Student: An arginine sits beside a proline-rich loop at this site on cystatin-B from Anguilla eels. How does the nanobody meet it?

Target: MGHIVGYHCPFTCDPKHCAVSKFSLIIMPLCGGTGAPQDATPEVQKICDEIKSQSEEDAGKKFDDFKAKSFASQVVAGTNYFIKVHVGGDDYVHLCVHRPLPCANQPLKLLRQETGKLHHEPIGYF

Starting nanobody: EVQLVESGGGQVETGGSLRLSCQASGSISNFLQMAWFRQRPGKEREFVATIAIRDDTTTYGSSVKGRFTISRDNAKSTVYLQMNSLKPEDTAVYYCYAEQNAAQSWGQGTQVTVSS

Predicted starting complex, target first:
Amino acid sequence: MGHIVGYHCPFTCDPKHCAVSKFSLIIMPLCGGTGAPQDATPEVQKICDEIKSQSEEDAGKKFDDFKAKSFASQVVAGTNYFIKVHVGGDDYVHLCVHRPLPCANQPLKLLRQETGKLHHEPIGYF
Amino acid sequence: EVQLVESGGGQVETGGSLRLSCQASGSISNFLQMAWFRQRPGKEREFVATIAIRDDTTTYGSSVKGRFTISRDNAKSTVYLQMNSLKPEDTAVYYCYAEQNAAQSWGQGTQVTVSS
């Protein structure tokens, strides 16, 4: 799903404005707030390994493979990671994972997931 | 691995000010965020302030909001914590934190002591 299609931050990507706007843009910094996708790193794979059980529970099935391919990130008093994960064959899932700031005593949380994605679909905000 | 070096800690009287610096071993322009944490005597390490590098969005812990200001200087690969109206409760080791590509890095810490 092309992020340029229009329900990103509809009027501005001003970070200071997003903190107080009626659109509550802190929770929806949509327009390029994540930046371009980057290749997954070992650290991103560790995030995927920790969230795998939540992903499987939400998807209603077990994944034999769970390999991070690419990601984008967004600062929200912590970090939202948007991760493209290969789960076998031509099957991918896109995860939105919240990682709290260190020392918050809170686990990673799967916020949203899109299943049934294809290899050519880029990761982005959702 | 990014290395972070804090400086500017020391002893100051109640009501005084200090500025902490944290210099990264390389450019910070591609970092996601940098932050300050602190560990008060007998307490767990706690969040103080963060700055998103891409857009300068800042967030503060409730106990320091209005008194502390986080800022950065990309040319010096440095993030700052300006601490004003210091209280004895601000006595702690202050740690610099950085996040890049999901990797988390910490500095060694710098001691701040606020006396009566």

Tutor: That is target R99, which forms a salt bridge with binder E99 in CDR3. Numbering runs sequentially along each chain, with no antibody scheme. Every structure and every shift in binding here is computed, with no measurement to confirm it.

Student: The first trial is L32N/R54L/T57I/Q104Y. Binder L32 rests on target S73, V75 and T79, R54 on T34 and the G33 backbone, and Q104 on R99. T57 has no steady contact.

Tutor: The calculation strongly disfavors it, and no reliable pose emerges. With four substitutions, none can be singled out.

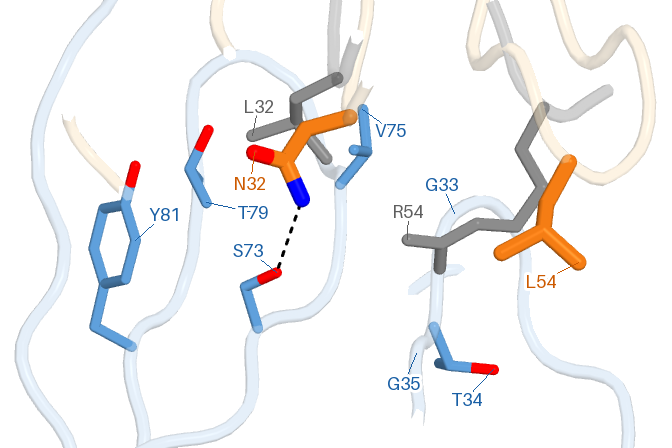
R54L and L32N near target G33, T34, S73, V75 and T79, with old side chains gray, new ones orange and target residues blue. The close-ups each come from a single predicted structure, whose polar contacts are dashed; the text follows the consensus of the predictions, so the two can differ.

Student: What about Q104L alone, replacing the glutamine against target R99?

Tutor: Predicted binding is reduced. Leucine still touches R99, while binder D55 gains target G32 and the framework loses target C103 and N105. A polar side chain may suit the arginine's surroundings better, but the contacts don't settle it.

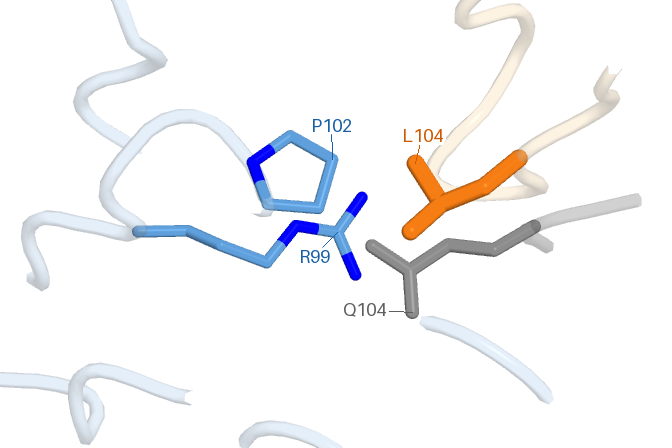
Q104L beside target R99 and P102.

Student: Binder Y97 lies against target P102. How does Y97V fare?

Tutor: It ranks far lower, with no dependable pose. Aromatic rings stack well on proline, and valine is probably too short to replace that surface.

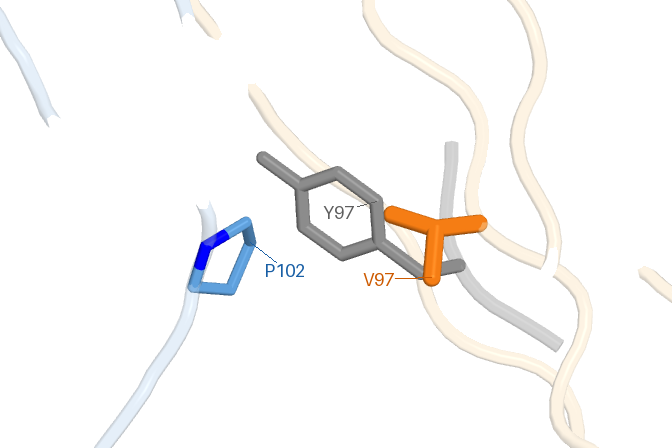
Y97V beside target P102.

Student: And E99W? Besides its salt bridge, the glutamate hydrogen-bonds to target T79 and Y81.

Tutor: Predicted binding is much weaker, and the placement becomes uncertain. Tryptophan removes the charge and adds bulk, probably dismantling that polar network.

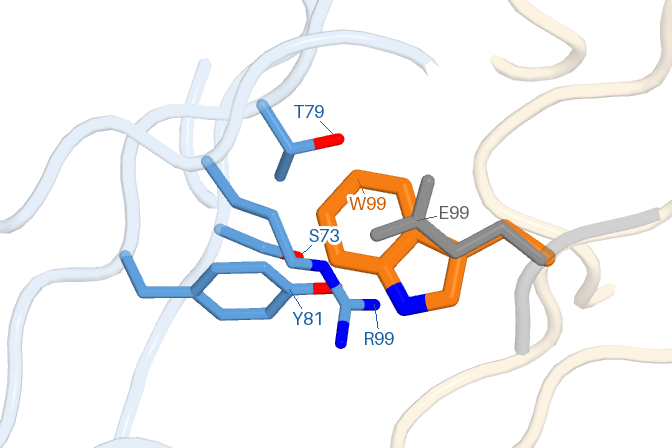
E99W overlaid on the earlier pose, near target T79, Y81 and R99.

Student: A103H changes a binder alanine that touches target E43 on the helix.

Tutor: Predicted binding is essentially unchanged, so the starting design remains the reference. Histidine keeps the contact and adds a hydrogen bond to E43, perhaps worth little where water competes for it.

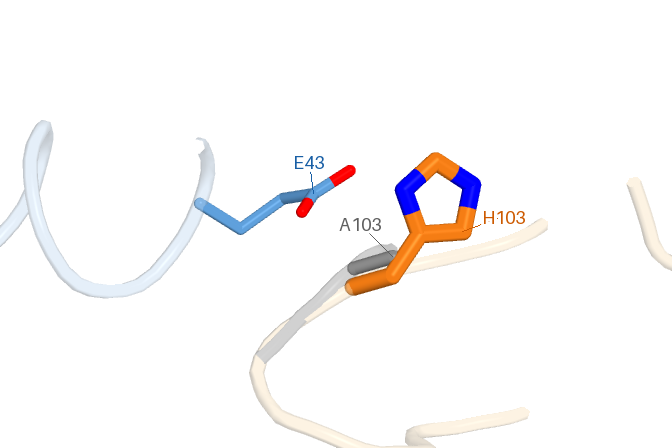
A103H beside target E43.

Student: Take L32V/D55Y/E99W/Q104M. Binder L32 covers target S73, V75 and T79, E99 holds its polar network, Q104 meets R99, and D55 has no steady partner.

Tutor: This is predicted to bind far worse, without a credible pose. E99W does that alone, so we learn little about the other substitutions.

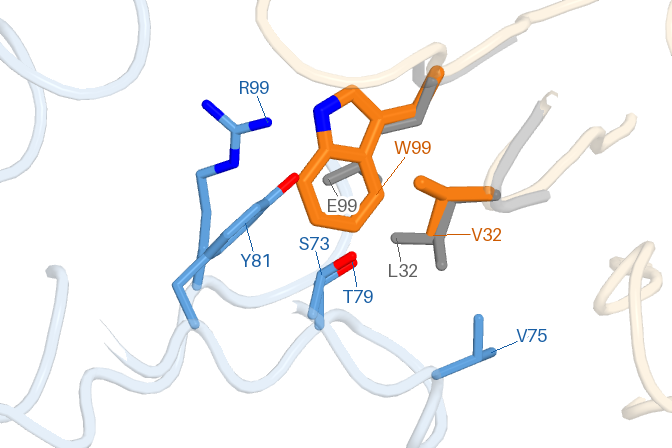
E99W and L32V overlaid on the earlier pose, near target S73, V75, T79, Y81 and R99.

Student: Binder A102 nestles against target E43, V44 and Y81, its backbone hydrogen-bonded to R99. What does A102V do?

Tutor: It ranks lower. Valine keeps those contacts and reaches target I47, but despite small gains elsewhere, the binder loses target C103 and N105, and its L32 leaves T79. The branched side chain may nudge the binder out of its fit.

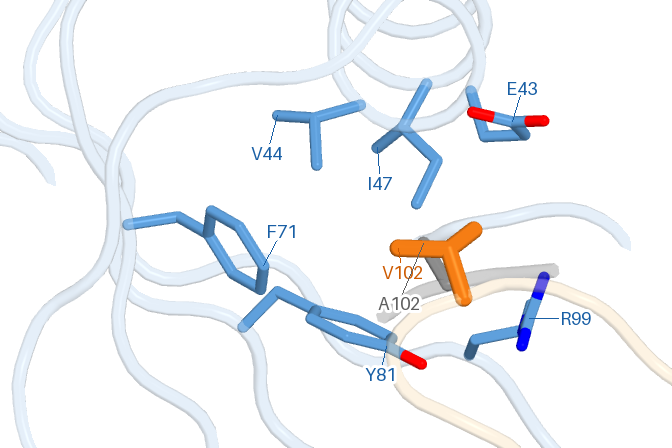
A102V among target E43, V44, I47, Y81 and R99.

Student: T57W changes a CDR2 threonine with no steady contact.

Tutor: Predicted binding is improved, and this becomes the reference. Tryptophan reaches target G32, V75 and V76, and binder D55 hydrogen-bonds to the target G33 backbone. Covering that nonpolar surface plausibly helps. Target C103 and N105 are released here too, so those contacts seem dispensable.

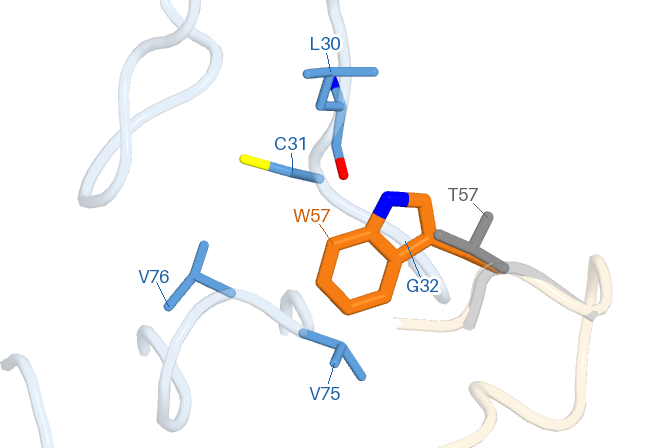
T57W near target G32, V75 and V76, with the old binder overlaid on the new pose.

Student: Now Q33R/A52G/W57S/Q104R. Binder Q33 touches target V75 and hydrogen-bonds to T79, A52 touches V75, W57 covers G32, V75 and V76, and Q104 meets R99.

Tutor: The calculation favors it, making it the new reference. Binder R33 keeps the T79 bond, adds one to the target G78 backbone and lies against G78 and L101. Binder R104 touches target R99 and P102 and hydrogen-bonds to the P100 backbone. Binder R45 regains target C103, while G52 and S57 have no steady contacts.

Student: Even with the tryptophan gone and two positive charges close together?

Tutor: Yes. Arginine is long and donates hydrogen bonds to backbone carbonyls, which may outweigh both costs. No substitution is isolated, though, so the credit belongs to the set.

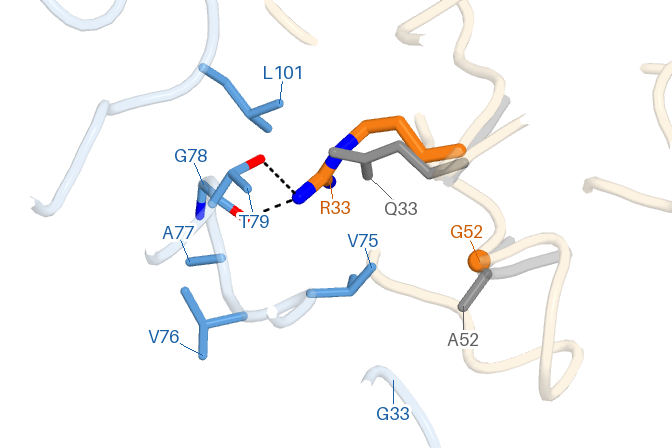
Q33R and A52G near target V75, G78, T79 and L101.

Student: Consider L32N/R54T/N101L/A102E. Binder L32 covers target S73, V75 and T79, and R54 now lies on T34 and G35. N101 hydrogen-bonds to target Q38 and T41, and A102 sits against E43, V44 and Y81.

Tutor: Predicted binding is sharply reduced. Binder N32 bonds to target S73 and E102 to T41, but L101 trades its predecessor's bonds for contacts with F71 and Y81. Binder T54 and D55 lose their hold on the target's glycine-rich loop. That loss may contribute, as may placing an acid beside target E43.

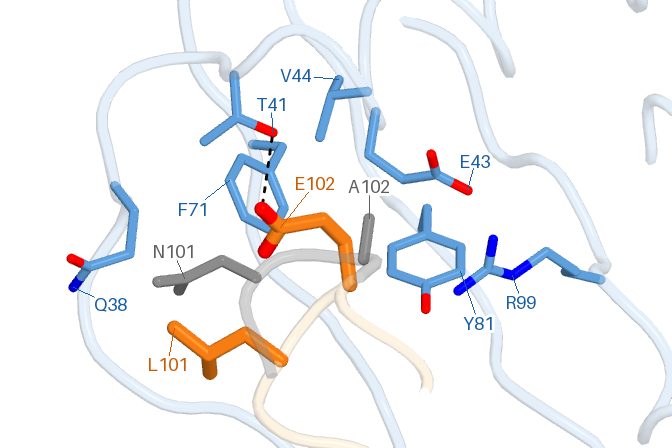
A102E and N101L near target Q38, T41, E43, F71 and Y81.

Student: E99M changes the binder's partner for target T79, Y81 and R99 to something slimmer than tryptophan.

Tutor: It ranks far below the reference, with no trustworthy pose. Since flexible methionine also fares badly, the missing carboxylate is a likelier cause than bulk alone.

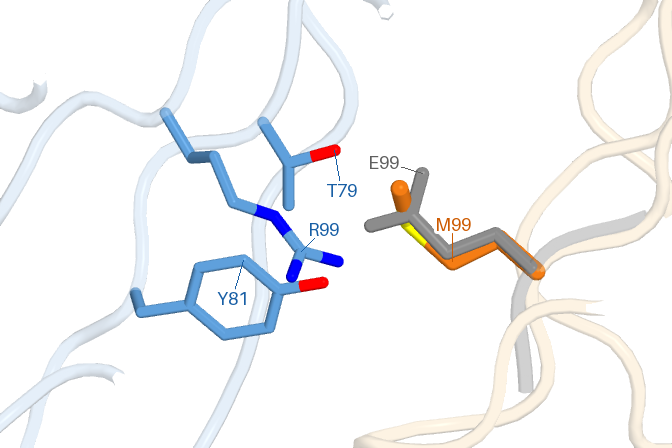
E99M overlaid on the earlier pose, near target T79, Y81 and R99.

Student: What of R33S/R54Q/E99P/A102S? Binder R33 holds target G78, T79 and L101, R54 meets T34 and G35, E99 bridges to R99, and A102 sits against the helix.

Tutor: It is heavily disfavored by the calculation, and its position is unresolved. Losing the glutamate could suffice, so the other effects stay hidden.

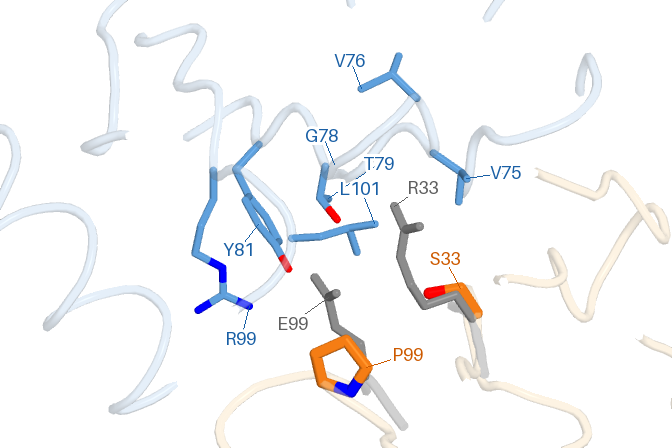
R33S and E99P overlaid on the earlier pose, near target G78, T79, Y81, R99 and L101.

Student: In R33L/I53M/Q100H/A103L, binder R33 starts on target G78, T79 and L101, and A103 on E43. I53 and Q100 lack steady contacts.

Tutor: Predicted binding is weaker. Binder L33 touches only target V75, L103 stays on E43, and M53 and H100 find no partner. Losing the arginine's hydrogen bonds is a plausible cause, despite small gains elsewhere, but it isn't isolated.

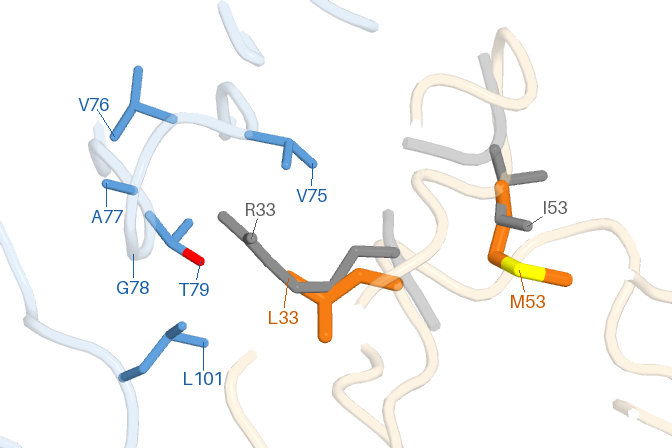
R33L and I53M near target V75, G78, T79 and L101.

Student: L32I/R54K/D55T/R104K keeps the positive charges. Binder L32 covers target S73, V75 and T79, R54 and D55 span G32 to G35, and R104 meets R99, P100 and P102.

Tutor: The variant is predicted to bind much worse. Binder I32 shifts to target S73 and Y81, K54 keeps only T34, and T55 loses contact. Binder K104 stays near the like charge of target R99 without reaching P100 or P102. Shape and hydrogen bonding appear to matter beyond charge, though the losses can't be separated.

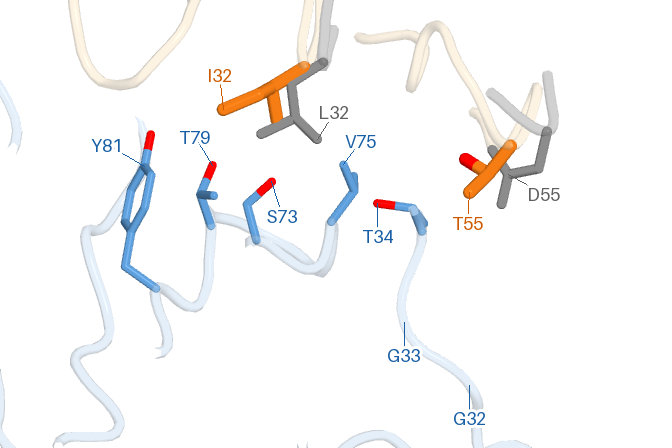
L32I and D55T near target G32, G33, S73, V75, T79 and Y81.

Student: And L32I/R54S/D55N/R104Y, starting from those same contacts?

Tutor: This ranks far lower too. Binder I32 again leaves target V75 and T79, S54 only grazes T34, and Y104 hardly reaches R99. Binder N55 bonds to the target G32 backbone, but N101 loses target Q38. The interface probably loosens in several places at once.

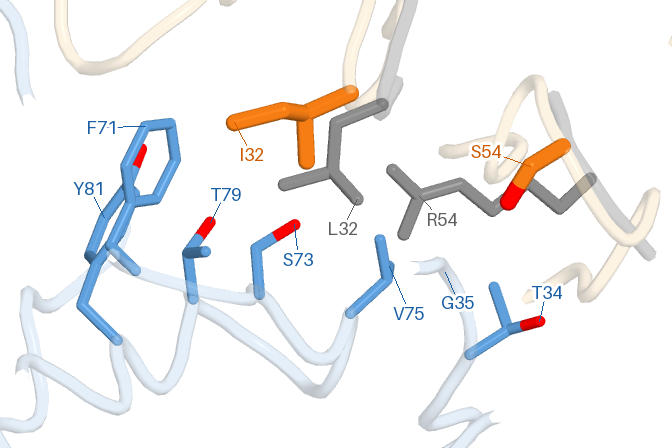
L32I and R54S near target T34, G35, S73, V75, T79 and Y81.

Student: What happens with A102R, where the binder's alanine meets target E43, V44 and Y81?

Tutor: Predicted binding is far weaker, and no convincing pose remains. Arginine might pair with E43 in principle, but as valine also suggests, there seems to be little room.

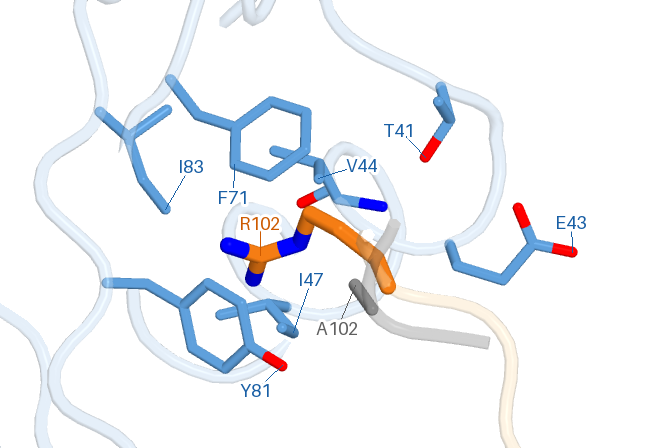
A102R overlaid on the earlier pose, near target E43, V44, I47 and Y81.

Student: Which design is best overall?

Tutor: The reference from the ninth trial, which is Q33R/A52G/T57S/Q104R relative to the start. It is predicted to bind better than the starting nanobody, with moderate confidence in the modelled interface.

Final nanobody: EVQLVESGGGQVETGGSLRLSCQASGSISNFLRMAWFRQRPGKEREFVATIGIRDDSTTYGSSVKGRFTISRDNAKSTVYLQMNSLKPEDTAVYYCYAEQNAARSWGQGTQVTVSS

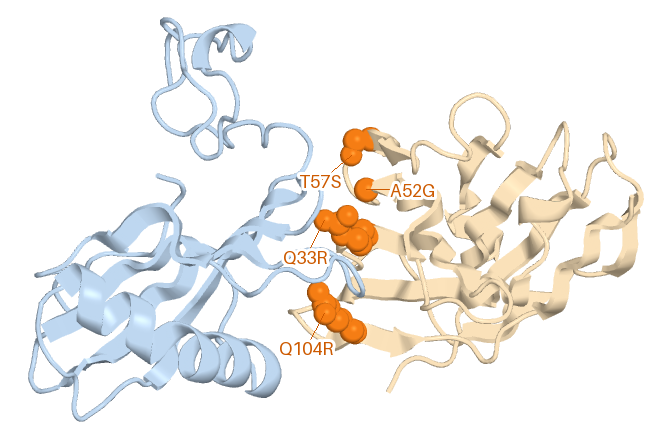
The whole final complex, target pale blue and binder pale orange, with side chains that differ from the start as orange spheres.

Student: So what does this target want from a binder?

Tutor: The predictions favor glutamate at binder position 99 to engage target T79, Y81 and R99, an aromatic ring at 97 against target P102, and a small alanine at 102 against the helix. Single substitutions support each of these. Tryptophan at 57 can usefully cover target V75 and V76, though the best design does without it.

Less certainly, since the evidence comes from combinations, they favor arginines at 33 and 104 reaching the target backbone at G78 and P100, leucine at 32 over target V75 and T79, and binder R54 and D55 along the glycine-rich loop. Avoid removing the binder's charge at 99, shrinking 97, enlarging 102 or putting leucine at 104, and don't assume that an added contact means stronger predicted binding.